The target is an acyltransferase from Paracoccaceae, possibly a single domain of it: MSSGADFTADGTGRALFFGNNVQVNSGVHLDHSGMLSIGNHTLISEGALIYTHDHGLDPRSSPTLCDKTIGENVWIGARSIIMASCTEIGKGAVIAAGSVVTRNIPAGAVVAGIPAKILYIRSERAKNHLTKEI

The starting binder is a nanobody, numbered sequentially along its chain: QVQLVESGGGLVQPGGSLRLSCAASGFTFSSYVMNWYRQVPGQGLEWVTSILTDGDTDYADSVKGRFTVSRDNPKSTVSLQMNSLKPEDTGVYYCMANRVLYSDDDHWGQGTQVTVSS

Predicted complex (target, then binder):
Amino acid sequence: MSSGADFTADGTGRALFFGNNVQVNSGVHLDHSGMLSIGNHTLISEGALIYTHDHGLDPRSSPTLCDKTIGENVWIGARSIIMASCTEIGKGAVIAAGSVVTRNIPAGAVVAGIPAKILYIRSERAKNHLTKEI
Amino acid sequence: QVQLVESGGGLVQPGGSLRLSCAASGFTFSSYVMNWYRQVPGQGLEWVTSILTDGDTDYADSVKGRFTVSRDNPKSTVSLQMNSLKPEDTGVYYCMANRVLYSDDDHWGQGTQVTVSS
């Protein structure tokens, strides 16, 4: 049972959309200053921080709002940080716990690290390509 | 009529180099992440490297420092420079294109054989 997420916005905030069967665990911070859309069956694990605004290199500047789309069947690992510069996380991606994601993540990618890098990309079509043989 | 056609494979001695190329057509190349996979004998399909739409790259640990991926969006091509080749790099290399958000329209080439043998 998650104990609740923290929903924040800098300024007036924008729409926050959840697909079906989205799970947001305790301590997750969802910034919806920009629009934030989260696809079906996505799991956001404890303590993850997801940002949709950015001040660049000047913290006193007005924020840049960055809409973000998180696809379906995504697993965002515990205490990971999804920066505003990441505007898209593709279907089926896995963000390892403790990662800092600074860029868009392709569908099926498993990423880890600070900054997060692709460890590998899964593809169900790769499995079919192989088994269809030749 | 999406097509990905790999070329540049062949037989090379350990320590040698090869450059693979993948020519793409039938889709908006610049909007796709381009990937190289390989099928190593006795193993399943292994991800090798990706080059993202902004040109940023990632590599499997087994090839990092030896392989370099690049893309030429105007020519709709992605290339893989493979240096310091080892026998364990032997396999069929596949080019794959996918979009960031959607995995259901992955496009795959037919593969090109790389053989590293003395």

All structures and outcomes here are computed predictions, and none was measured in an experiment.

What happens with V33I, where the binder's CDR1 valine rests against target P106? The result is a predicted loss, so the starting design remains the incumbent. The variant has no reliable pose, leaving its contacts unknown, though the extra methyl group may crowd the proline.

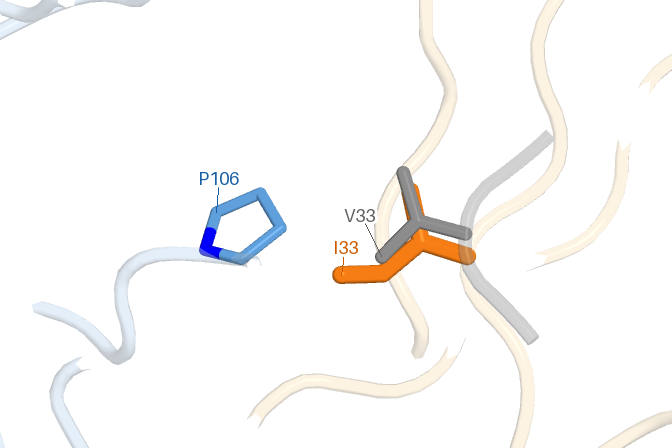
V33I near target P106, with the old side chain gray, the new one orange and target residues blue. Only one of the repeated predictions is pictured each time, with dashes for its possible hydrogen bonds; only those that persist from model to model count as bonds in the text.

In CDR2, D58 forms a salt bridge with target R103, lies against K117 and I118, and hydrogen-bonds to the I118 backbone. How does D58W fare? It is expected to enhance affinity greatly and becomes the incumbent. Tryptophan packs against target R103, P106, K117 and I118 and hydrogen-bonds to the N104 backbone. The pose shifts: binder L52 meets target N104, and binder V100 trades its backbone bond with A107 for one with K91, while framework Y37 and Y94 lose contacts. Covering this patch with a broad ring probably outweighs the lost salt bridge.

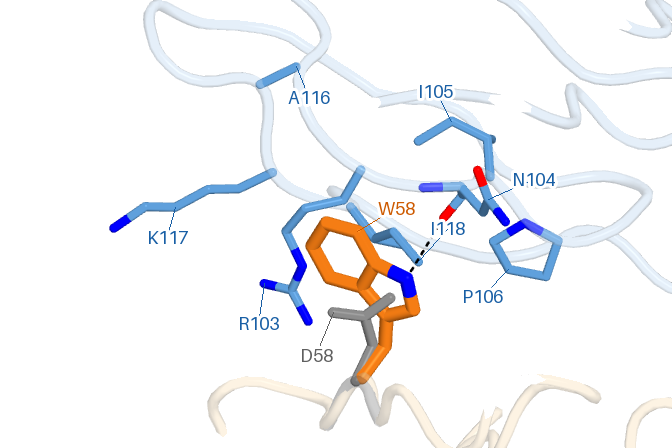
D58W among target R103, N104, P106, K117 and I118, with the old binder overlaid on the new pose.

Does T57S + D104N matter, when T57 bonds through its backbone to target R103 and CDR3's D104 only grazes K91? Predicted affinity is essentially unchanged, and the incumbent stays. Serine keeps the backbone bond, while asparagine merely brushes target K91 and R125, suggesting that neither original side chain contributes much.

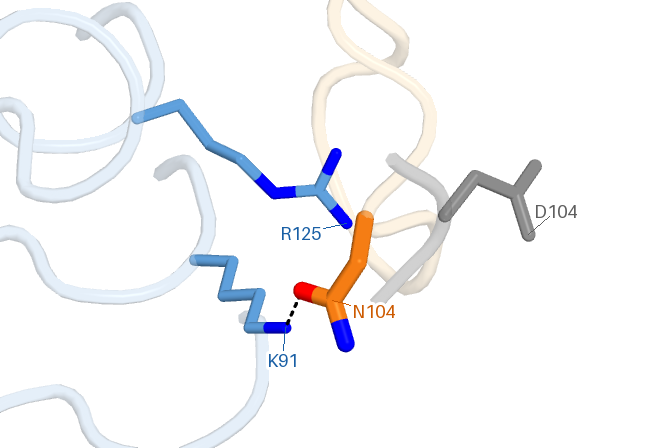
D104N beside target K91 and R125.

W58 covers its patch, while CDR3's V100 touches target G90 and bonds backbone to backbone with K91. What follows from W58Q + V100Q? The pair is expected to reduce affinity and is dropped. Q58 keeps the N104 bond but loses target R103 and K117. Q100 adds hydrogen bonds to target E88 and the I105 and A107 backbones. These may fail to repay the lost ring, although the two effects cannot be separated.

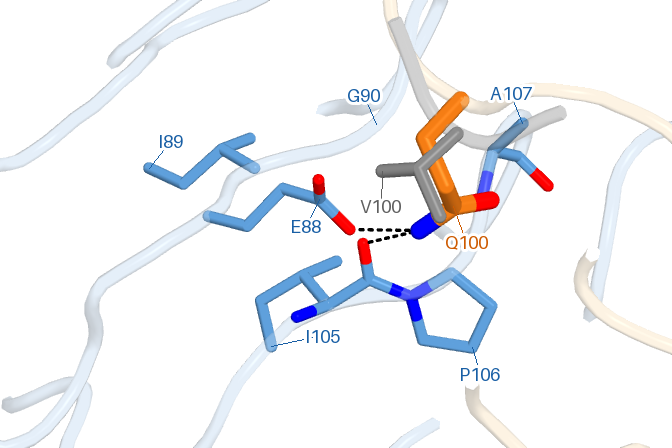
V100Q among target E88, G90, I105, P106 and A107.

What about W58F + Y102S, which changes the same tryptophan and a CDR3 tyrosine whose backbone bonds to target K91? A large predicted loss follows. S102 preserves the backbone bond, but F58 loses target K117 and the N104 bond, and binder V100 leaves G90. Phenylalanine's smaller ring and lack of an NH donor are plausible causes, though serine may share responsibility.

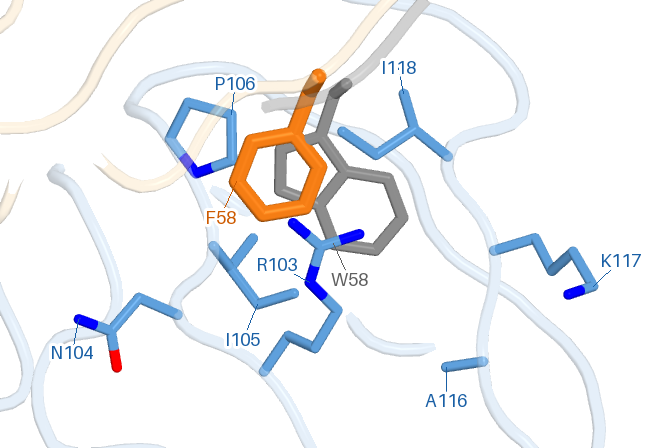
W58F beside target R103, N104, P106, K117 and I118.

How does Y102L do alone, given that tyrosine's backbone bond to target K91? The prediction is about level, so Y102 stays. Leucine only skims K91, and binder L52 loses touch with target P106. The aromatic ring appears dispensable here.

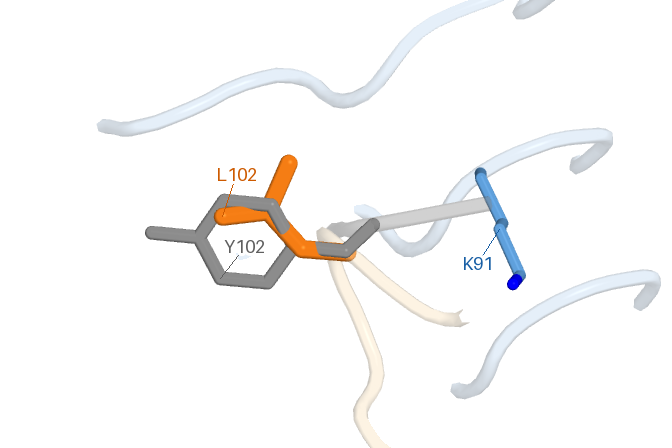
Y102L next to target K91.

S50, in CDR2, makes only glancing contact with target I121. What does S50N do? It is expected to reduce affinity sharply. Asparagine just brushes target P106 and I121, so the contacts explain little. A larger polar group may fit poorly between these nonpolar residues.

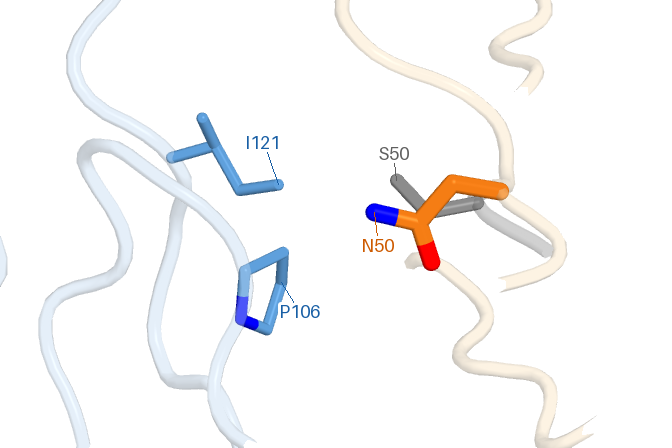
S50N near target P106 and I121.

CDR2's D56 forms a salt bridge with target R103. Where does D56P lead? It brings a large predicted loss, with no dependable pose. Proline removes the charge and restricts the backbone, and either change could unsettle the loop.

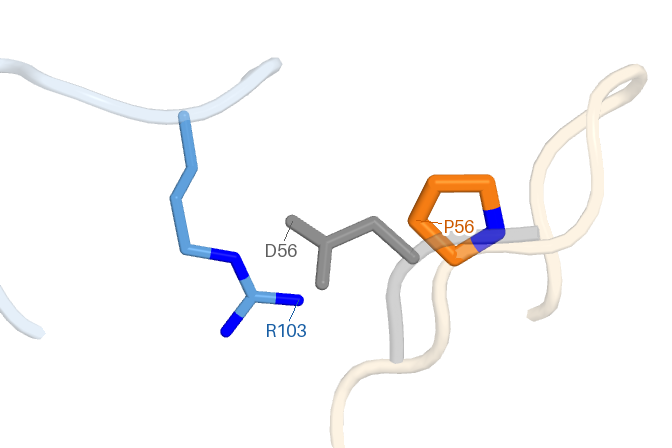
D56P beside target R103.

In CDR3, N98 scarcely reaches target A107, and S103 hydrogen-bonds to target E72. What comes of N98S + S103W? This variant is a predicted gain and takes over as incumbent. W103 bonds to E72 through its backbone and packs against target K91 and R125, while S98 remains peripheral. Nearby, binder R99 gains a backbone bond to K91, and binder V100 moves from G90 to T69. A ring lying against long basic side chains is a plausible benefit, but neither mutation is tested alone.

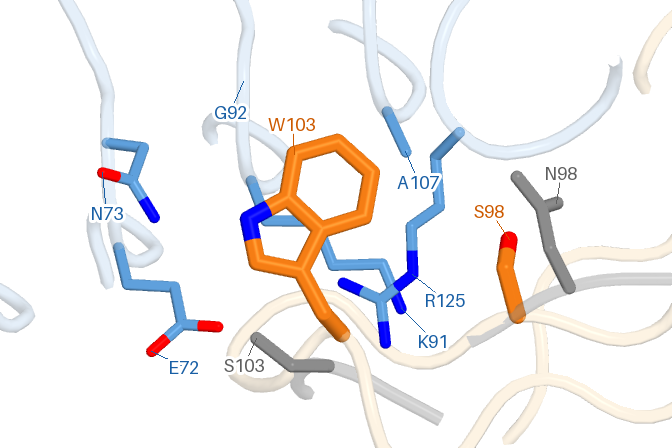
S103W and N98S with target E72, K91, A107 and R125.

What is the effect of L52Y + W58Y, with L52 resting on target N104 and W58 spanning R103, P106, K117 and I118? Predicted affinity falls steeply, and no trustworthy pose emerges. Tyrosine could be too bulky at 52, a poor substitute for tryptophan at 58, or both.

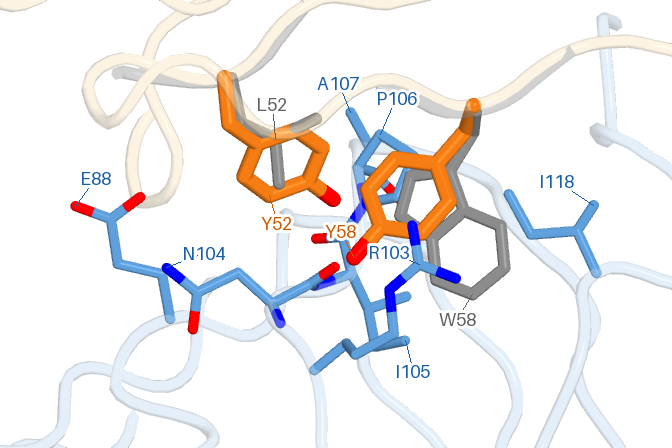
W58Y and L52Y near target R103, N104, P106 and I118, with the variant overlaid on the earlier design's pose.

D56 pairs with target R103, and R99 uses its backbone to bond with target K91. How does D56N + R99T compare with the incumbent? It is a predicted loss. T99 retains the backbone bond, whereas N56 hardly touches R103. The missing salt bridge is the likelier cause, though it is not isolated.

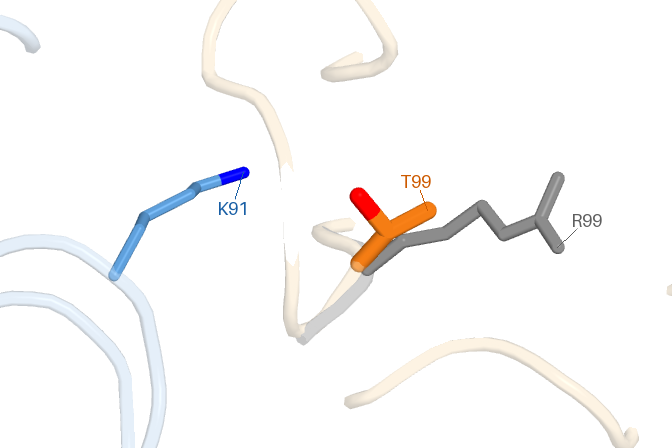
R99T beside target K91.

What does D54S + W58F bring, where CDR2's D54 lightly touches target N104 and W58 bonds to that residue's backbone? It is expected to reduce affinity greatly, and the variant cannot be placed with confidence. This fits the earlier losses on replacing tryptophan, without clearing D54S.

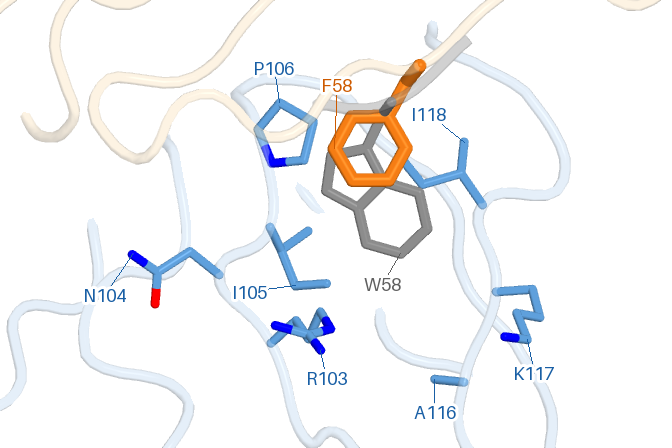
W58F among target R103, N104, P106, K117 and I118.

With S98 and W103 now present, how does D56P fare in place of the salt bridge to target R103? Again there is a large predicted loss and no reliable pose. The altered CDR3 apparently cannot compensate for proline in CDR2.

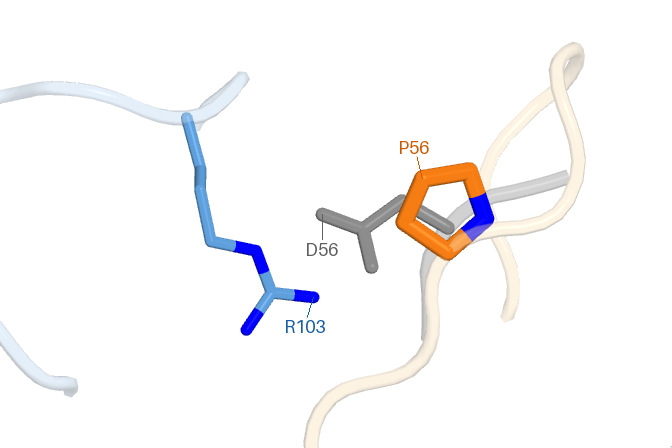
D56P near target R103.

L101, in CDR3, packs against target T69 and bonds backbone to backbone with E72. What does L101M change? It is expected to enhance affinity and is carried forward. Methionine keeps the E72 bond and lies against target G39 and G71. Its flexible, unbranched chain probably settles better on the backbone that these glycines leave exposed.

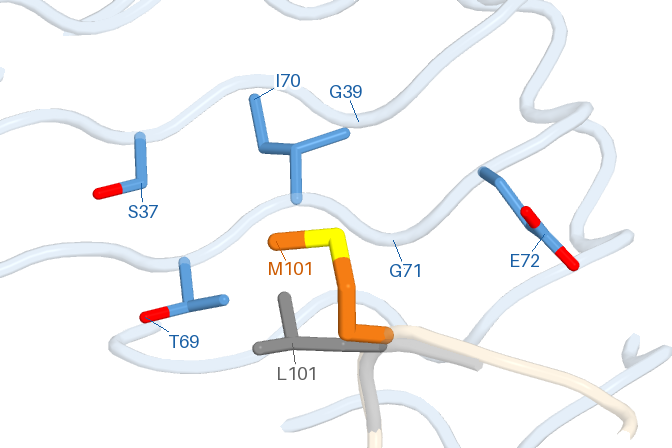
L101M with target G39, T69, G71 and E72.

G55, in CDR2, has no lasting target contact, while R99 has its backbone bond to target K91. Does G55S + R99D make a difference? No appreciable change is predicted, and the incumbent holds. S55 still makes no steady contact, and D99 keeps the bond, suggesting that charge matters little at 99. Binder T53 reaches target E88 and binder W103 reaches N73, without evident benefit.

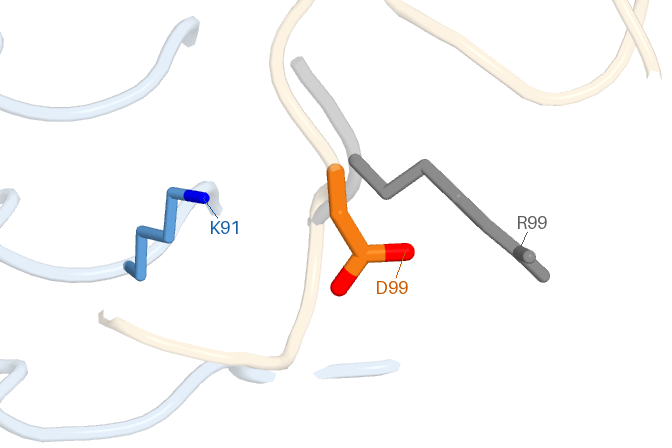
R99D beside target K91.

And V33S + R99D, with V33 no longer in steady contact with the target and R99 bonded to K91? This too is predicted to be neutral and is not adopted. S33 stays free, D99 retains the backbone bond, and the contacts with target E88 and N73 reappear. Position 33 seems to tolerate a smaller side chain in this pose.

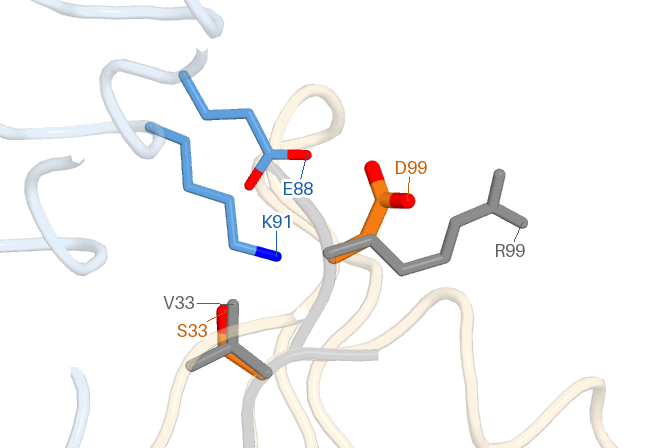
R99D and V33S with target E88 and K91.

V100 now packs against target T69 and E88 and bonds to the K91 backbone, while CDR3's D106 forms a salt bridge with K91. What results from V100S + D106W? The outcome is a large predicted loss. S100 keeps its backbone bond and hydrogen-bonds to E88 but gives up the packing. W106 rests on target A107 without the salt bridge. Binder W58 also loses P106, and binder R99 its K91 bond. Either mutation could be responsible.

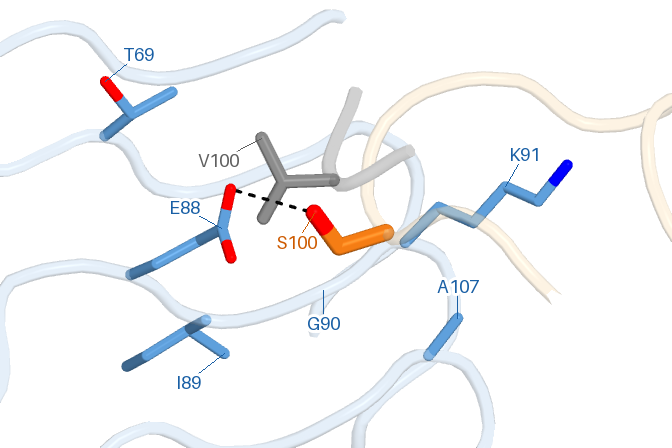
V100S near target T69, E88 and K91.

How does V100E + M101H fare, replacing the valine on target T69 and E88 and the methionine on G39 and G71? It is expected to reduce affinity substantially. E100 shifts toward target G90, P106 and A107, bonding to the A107 backbone. H101 touches T69 but loses the glycines and the E72 bond. That lost fit may be costly, as may an acid placed near target E88.

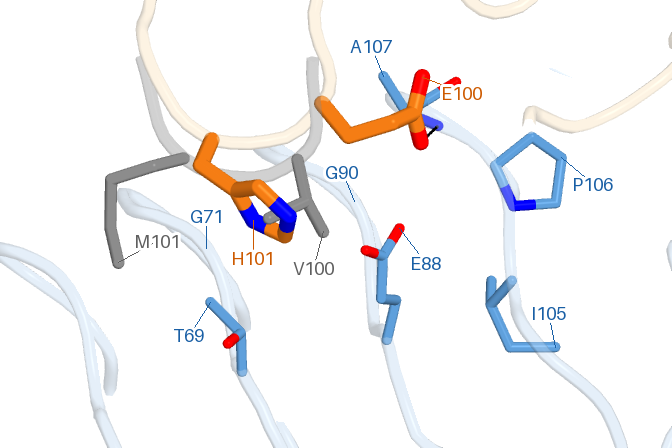
V100E and M101H among target T69, G71, E88, G90, P106 and A107.

The best design overall carries D58W + N98S + L101M + S103W, a large predicted gain over the start, with a confidently modelled interface: QVQLVESGGGLVQPGGSLRLSCAASGFTFSSYVMNWYRQVPGQGLEWVTSILTDGDTWYADSVKGRFTVSRDNPKSTVSLQMNSLKPEDTGVYYCMASRVMYWDDDHWGQGTQVTVSS

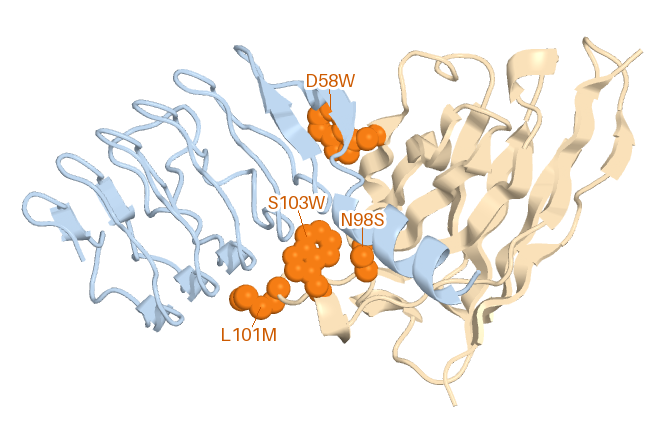
The final complex, with the target pale blue, the binder pale orange and side chains that differ from the start as orange spheres.

For this target, the predictions favor a CDR2 with tryptophan at 58, covering target R103, P106, K117 and I118 and bonding to the N104 backbone. They also favor aspartate at 56, opposite R103, and a small serine at 50, against P106.

In CDR3, backbone hydrogen bonds from positions 99 to 103 hold target K91 and E72, and methionine at 101 suits G39 and G71. With less certainty, since they were changed only in pairs, the predictions favor valine at 100, tryptophan at 103 alongside serine at 98, and aspartate at 106 facing K91. Framework L45, W47, Y94 and W108, never mutated, supply hydrophobic packing on target I118, I121 and the helix around A126 and L130. Binder positions 55, 57, 99, 102 and 104 appear more forgiving.

The predictions argue against proline at 56, asparagine at 50 and, in the starting design, isoleucine at 33. Every variant that replaces W58, removes the charge at 56 or makes position 100 polar is also a predicted loss, even when it adds hydrogen bonds.